Client: The target is a PLAT domain-containing protein from Neoheterodontei: MGYDAELSSGMKGSFYLSTSGATPYCGHEYFVDVAMSDQMLHTKGEFMITLVGTKGRSEPLKFESLMHALDHGAEEKHVISTHVDIGNVTSVQLQFIRANDQWYAAPYVKVHSVLVVPVEDTSHIFKFCANDAHFNAGQTVAVSSQTGC

The starting minibinder is: PPPPPGSRIRVFVFVFEKEGEELDVWIVIVDPDGKQLAVEVDLEKKNSRIDIDVALPDGTKVTITISVDKDNTVTVRVTSNGETEEETKQLPQ

Backbone model:
């Protein structure tokens, strides 16, 4: 597996720095790590992530994997800014938007887990267990279970 | 051409403990267009330093220095376009 054992070690702290002057730190950022299942699929394409909390949800973050396959334990690490307090994160919505058209690649991805860590509270780690969920292009899945991974 | 006035990058550094005497450090750099680049490094828990040089797609060079002293005090420094920002925190054991 290509993902870290975060539950045994935990986050010790975080830092935010910017250059070229003061943009205020908004205080509503999350480290997000999407771990793909340990299966060779060769799939590349567009994927979207939305955080859902008790008080609201983030705007979707879209990413596109052109150079690296979304498979074999690969991890996609991003920062998501919610711009407002969304409360406790209760689920992650994942959407596989489209696959690249390659004859040797699977037209789907499989997701193992999503780690979510609030930058403002690094001791509170949310690990959502997708349990190798299968995502066809166009499909959106909400992952809310935190047990089994 | 040079980047527009007020262009900025944002750098997030996340420090995780690994078993033993190591830290797992994740760095996410957000460029002015909102695009992100992630870098992972391992550091020893004390008396260690790493310099990370990254070139953004627009040619901007970013240098990130992370150091850990003997008291788990971590210093992160970011230099880009002649500007340097630095933050120091003592992390829990």
């Amino acid at each position: 597996m290509g993902y870290d054992a975060e539950l045994s070690s935990g986050m010790k702290g975080s830092f935010y720095l910017s250059t070229s002057g003061a943009t205020p730190y908004c205080g509503h950022e999350y480290f997000v790590d999407v771990a793909m299942s340990d299966q060779m699929l060769h799939t590349k394409g567009e994927f979207m992530i939305t955080l859902v909390g008790t008080k609201g949800r983030s705007e979707p973050l879209k990413f596109e994997s052109l150079m690296h396959a979304l498979d074999h334990g690969a991890e996609e690490k991003h920062v998501i800014s919610t711009h407002v307090d969304i409360g406790n994160v209760t689920s992650v919505q994942l959407q596989f938007i489209r696959a690249n058209d390659q004859w040797y690649a699977a037209p789907y991805v499989k997701v193992h887990s999503v780690l979510v860590v609030p930058v403002e509270d690094t001791s509170h780690i949310f690990k959502f267990c997708a349990n190798d969920a299968h995502f066809n292009a166009g499909q959106t899945v909400a992952v809310s279970s935190q047990t089994g991974c | 051409p040079p980047p527009p006035p007020g262009s900025r990058i944002r750098v997030f550094v996340f420090v995780f403990e690994k078993e033993g005497e190591e830290l797992d450090v994740w760095i996410v750099i957000v460029d002015p267009d909102g695009k992100q680049l992630a870098v992972e490094v391992d550091l020893e828990k004390k008396n260690s330093r790493i310099d990370i040089d990254v070139a953004l797609p627009d040619g901007t060079k970013v240098t990130i220095t992370i150091s850990v002293d003997k008291d788990n005090t971590v210093t992160v420094r970011v230099t880009s376009n002649g500007e340097t920002e630095e933050e120091t925190k003592q992390l829990p054991q």

Consultant: All structures and effects here are computed predictions, with no binding measurements behind them.

Client: What happens with F12R and D24G in the binder?

Consultant: The mutant ranks far worse, so the starting design remains the parent. F12, on the binder's first strand, lies against target Y16, E29 and V79, while D24 sits near the like-charged target D4. The mutant cannot be placed with confidence. Putting a charge in an aromatic packing site is a plausible cause, but the substitutions are not separated.

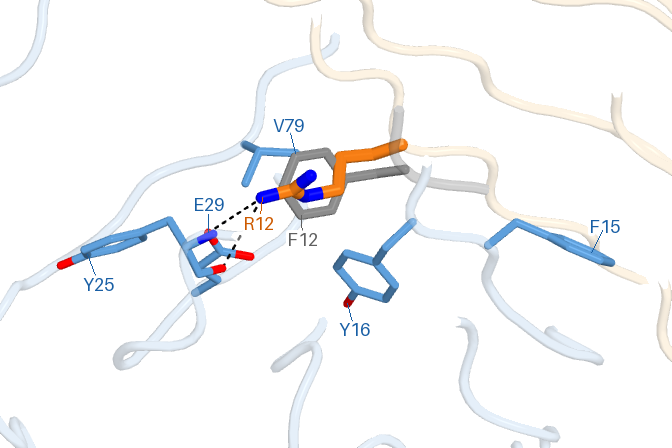
F12R near target Y16, E29 and V79, with the old side chain gray, the new one orange and target residues blue. These views use one predicted model apiece and draw its polar contacts as dashes; the text goes by what most predictions agree on, which may be fewer bonds.

Client: And P3L, in the N-terminal loop?

Consultant: Predicted affinity is essentially unchanged, and P3 stays. Neither proline nor leucine makes lasting contact with the target here.

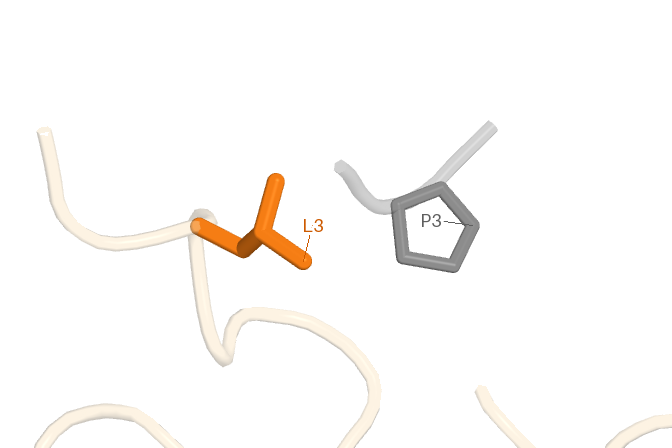
P3L, with the old binder laid onto the new pose and no target residue close enough to draw.

Client: What about R10L, on the first strand?

Consultant: It ranks worse and is dropped. Arginine rests on target Y16; leucine keeps that contact and adds S18 and P24. However, binder E83 loses its hydrogen bond to the target S20 backbone, and binder P92 its bond to target K12. The extra greasy contact apparently does not compensate.

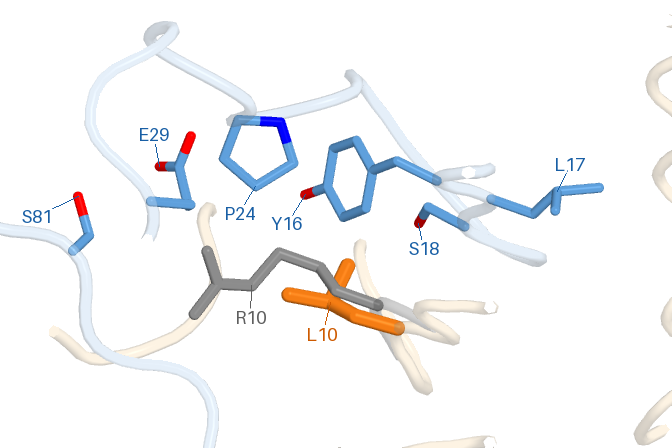
R10L beside target Y16, S18, P24 and E29.

Client: How does W26T, on the second strand, fare?

Consultant: Predicted affinity rises, and this mutant becomes the parent. Tryptophan leans on target F31 and K77. Threonine still reaches F31 and now hydrogen-bonds to K77. A small polar side chain may suit this boundary between a ring and a charge better than a bulky one.

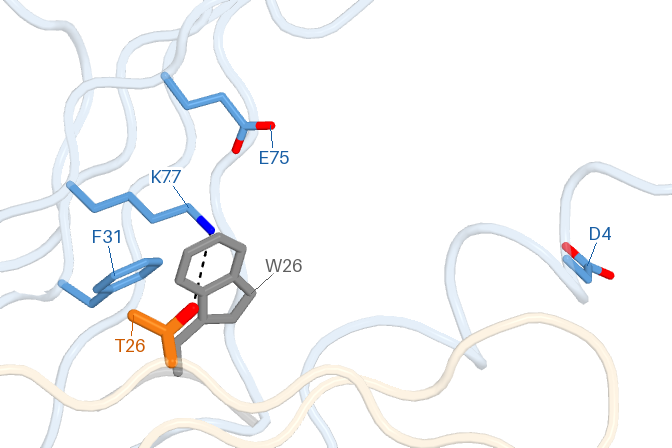
W26T with target F31 and K77.

Client: What does E85K do on the seventh strand?

Consultant: The ranking holds about level, so the parent stands. Glutamate lies against target L17, whereas lysine only grazes L17, S18 and T19. Neither forms a salt bridge with the target, which may be why reversing the charge matters little.

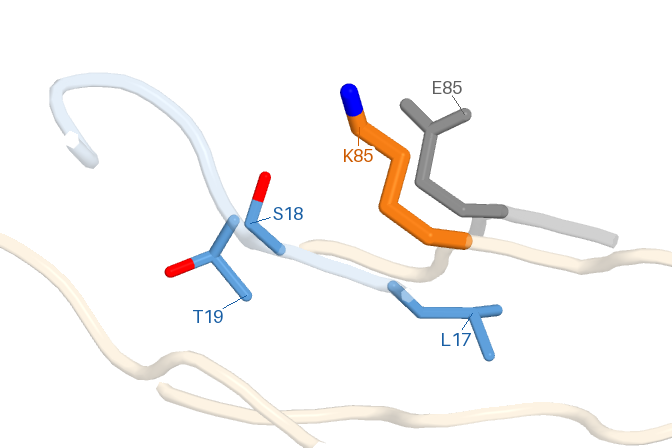
E85K near target L17, S18 and T19.

Client: Suppose I9L is combined with V13K?

Consultant: Predicted affinity falls sharply, and neither is kept. In the parent, the backbones of I9 and V13 hydrogen-bond to target T19 and F15 respectively, and V13 also presses on F15. The mutant has no reliable docked position. Lysine against that ring looks the harsher change, though I9L may contribute.

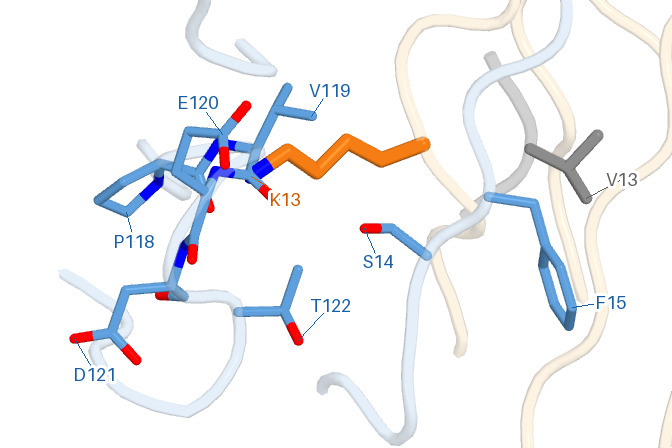
V13K laid onto the earlier design's pose, near target S14, F15 and V119.

Client: What of V76I with E87L, on the sixth and seventh strands?

Consultant: Together they rank far worse and are discarded. Isoleucine touches target F15 and L17 just as valine does, and leucine adds L17 to glutamate's contact with F15. Binder E83 slips off target S20, but the contacts do not explain so large a drop.

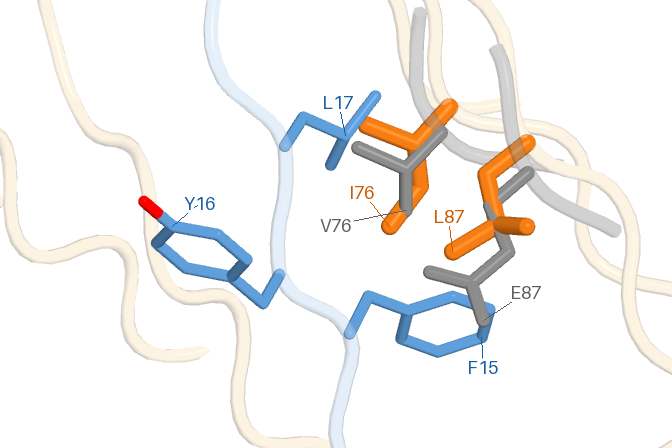
V76I and E87L with target F15, Y16 and L17.

Client: And V15I, on the first strand?

Consultant: Predicted affinity falls, so valine stays. Both residues make backbone hydrogen bonds with target K12 and G13 and rest on target F15. Binder Q93 loses its backbone bond to target K12, so the extra carbon may crowd a snug site.

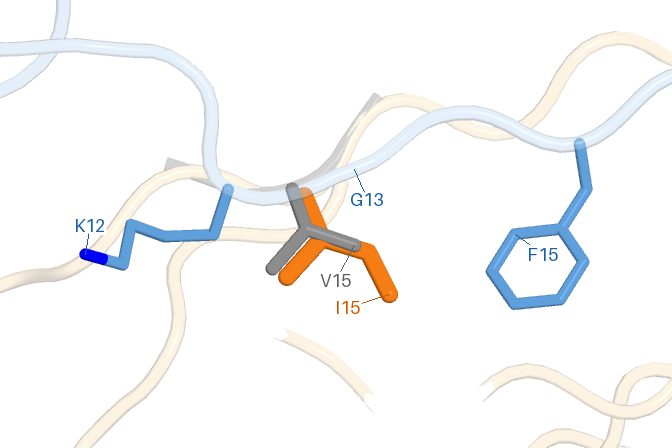
V15I beside target K12, G13 and F15.

Client: How about E17R together with E83D?

Consultant: This pair ranks worse and is not adopted. Binder E17 forms a salt bridge with target K12; arginine keeps the backbone bond to target G10 but sets positive beside positive. The shorter D83 hydrogen-bonds to target S20, yet loses glutamate's bond to that residue's backbone and its packing on T19 and S20. Either change could be costly.

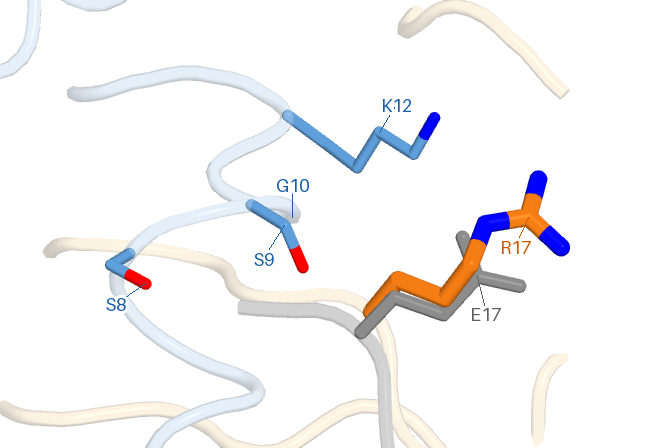
E17R near target G10 and K12.

Client: What comes of V11D and E87P?

Consultant: A steep fall in predicted affinity leaves the parent in place. Binder V11 pairs its backbone with target L17, and E87 touches target F15, but the mutant finds no convincing pose. Aspartate favors strands poorly and proline lacks a backbone NH, so either might disrupt the sheet.

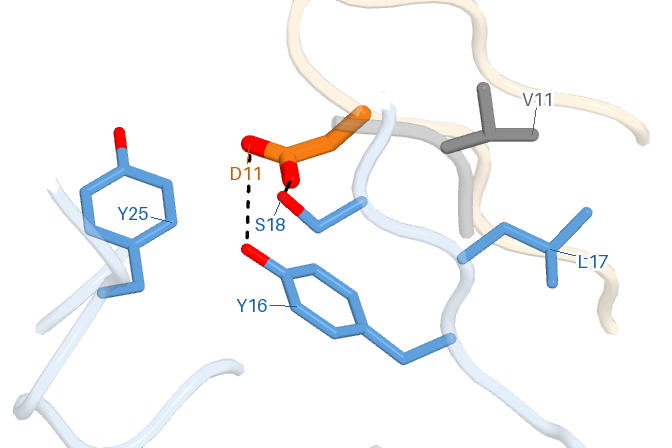
V11D with target Y16, L17, S18 and Y25.

Client: And E85V with E86M?

Consultant: They rank far worse, and both glutamates stay. Position 85 moves from target L17 to T19, and position 86 loses its faint touch on L17. The binder shifts, breaking backbone bonds from its I9 and V11 to target T19 and L17. That lost pairing probably matters, though neither substitution can be singled out.

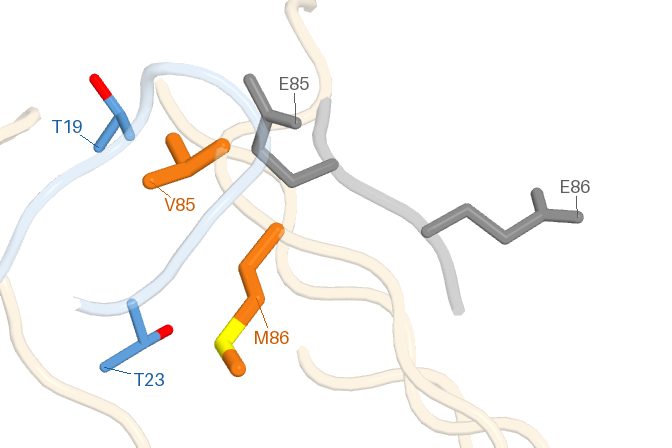
E85V and E86M near target T19 and T23, with the old binder laid onto the new pose.

Client: What does V11Q do alone?

Consultant: Predicted affinity falls a long way, and it is rejected. The binder docks differently, with glutamine hydrogen-bonding to target E29 in place of valine's backbone pairing with L17. Together with the mutant containing V11D, this suggests that a nonpolar, strand-favoring residue helps hold the alignment.

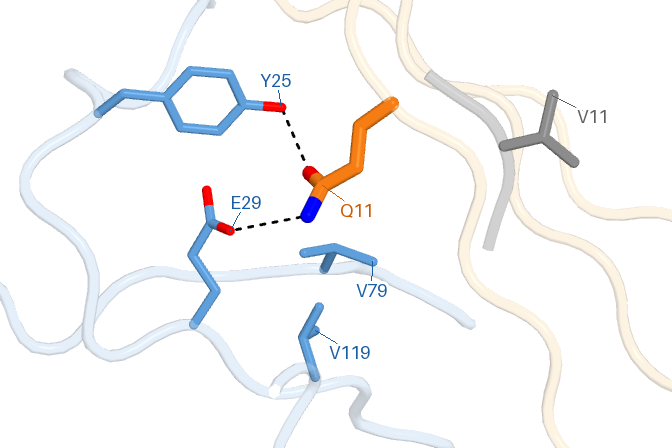
V11Q near target Y25, E29 and V79, with the old binder laid onto the new pose.

Client: What if V15I comes with S67T, on the fifth strand?

Consultant: The mutant ranks worse, as V15I alone does, and is set aside. I15 retains valine's contacts with target K12, G13 and F15, and neither serine nor threonine at 67 engages the target consistently. Binder S7 gains a backbone bond to target S20, but isoleucine probably still imposes its cost.

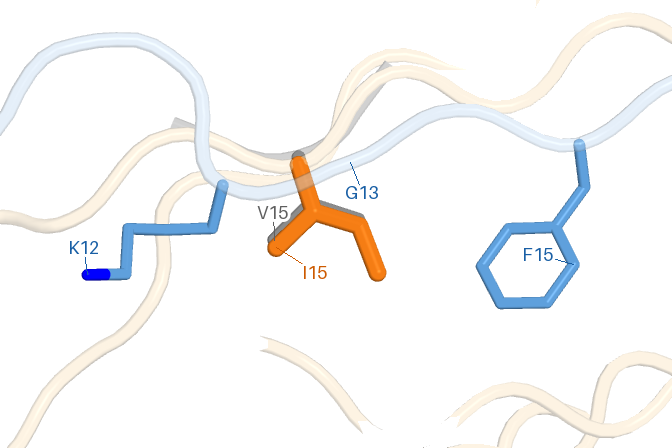
V15I with target K12, G13 and F15.

Client: How does F16M, on the first strand, compare?

Consultant: It lowers predicted affinity, so F16 remains. The ring covers target G10, M11, F31 and L115, while methionine reaches only M11 and F31. A broad, rigid side chain seems to fill this patch better than a slim, flexible one.

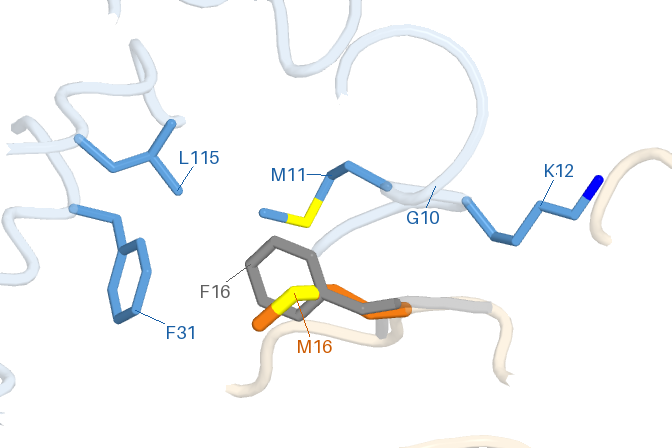
F16M among target G10, M11, F31 and L115.

Client: What about F12G and E87Q?

Consultant: The parent stays, because this mutant ranks far worse. Glycine gives up the ring's packing on target Y16, E29, V79 and V119, merely brushing F15 and Y16. Glutamine keeps target F15 and adds L17 and a bond to the Y16 backbone. Both mutants lacking F12 fare badly, implicating the ring, although each carries another substitution.

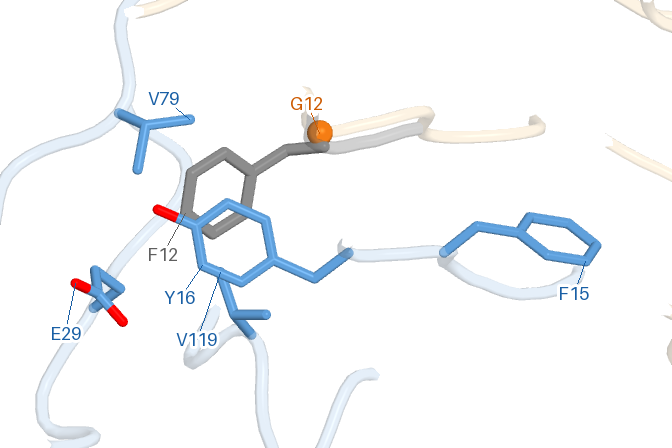
F12G with target Y16, E29, V79 and V119.

Client: And E17I, on the first strand?

Consultant: Predicted affinity falls, and glutamate is retained. Isoleucine still touches target K12 but loses the salt bridge to it and the backbone bond to target G10. Arginine here also forfeits the bridge, so a negative charge appears useful.

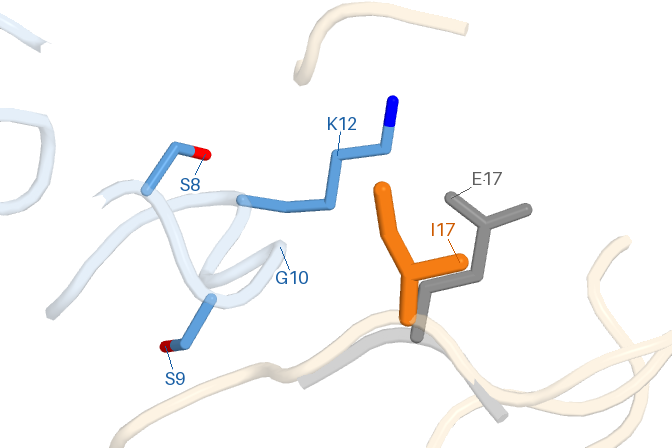
E17I near target G10 and K12.

Client: What is the effect of R8N, in the N-terminal loop?

Consultant: It ranks about the same and is not carried forward. Like arginine, asparagine touches target A22, and its backbone adds hydrogen bonds to T19 and S20. Meanwhile, binder R10 loses a bond to target Y16, and binder E83 loosens its hold on target S20. The gains and losses may cancel.

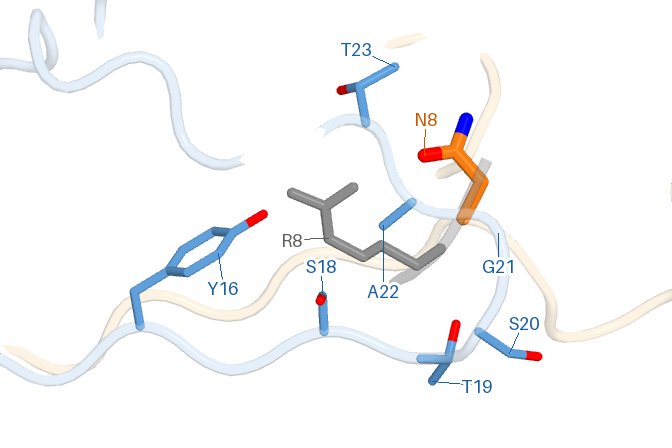
R8N beside target T19, S20 and A22.

Client: And R8G with E87K?

Consultant: Predicted affinity rises, making this the new parent. Position 8 trades contact with target A22 for a backbone bond to G21, which binder G6 and S7 now bond to as well. Glycine's flexibility may let the two loops meet. K87 leaves target F15, lies along Y16 and L17, and hydrogen-bonds to the Y16 backbone. How the credit divides is unknown.

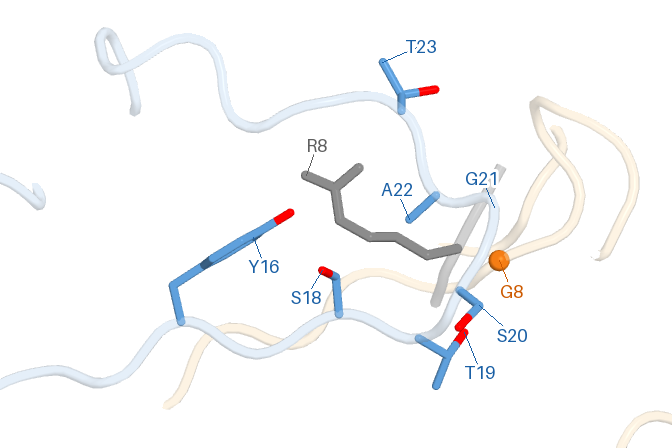
R8G beside target S20, G21 and A22.

Client: Which design is best overall?

Consultant: The one carrying R8G, W26T and E87K ranks far better than the start and has a confidently predicted interface: PPPPPGSGIRVFVFVFEKEGEELDVTIVIVDPDGKQLAVEVDLEKKNSRIDIDVALPDGTKVTITISVDKDNTVTVRVTSNGETEEKTKQLPQ

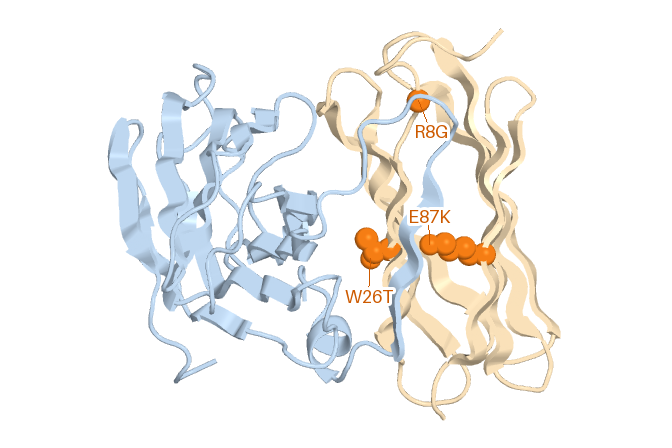
The whole final complex, with the target pale blue, the binder pale orange and side chains that differ from the start as orange spheres.

Client: So what does this target want from a binder?

Consultant: The predictions favor strand pairing, with the backbones of binder residues 9 to 17 running antiparallel to target T19 through G10. Along that strand they favor valines at 11, 13 and 15, aromatic rings at 12 and 16 against the target patch around M11, Y16, F31 and V79, and glutamate at 17 facing target K12. Arginine is preferred to leucine at 10, where it ends up in a salt bridge with target E29. Binder F14, V74, V76 and V78 add hydrophobic packing, and E83 holds target S20, though none is varied alone.

Around this core, they favor a small polar residue at 26 and, as a pair, glycine at 8 with lysine at 87. They argue against polar replacements for the paired strand's valines, extra bulk at 15, losing the rings or the charge at 17, and assuming that more hydrophobic contact means higher predicted affinity.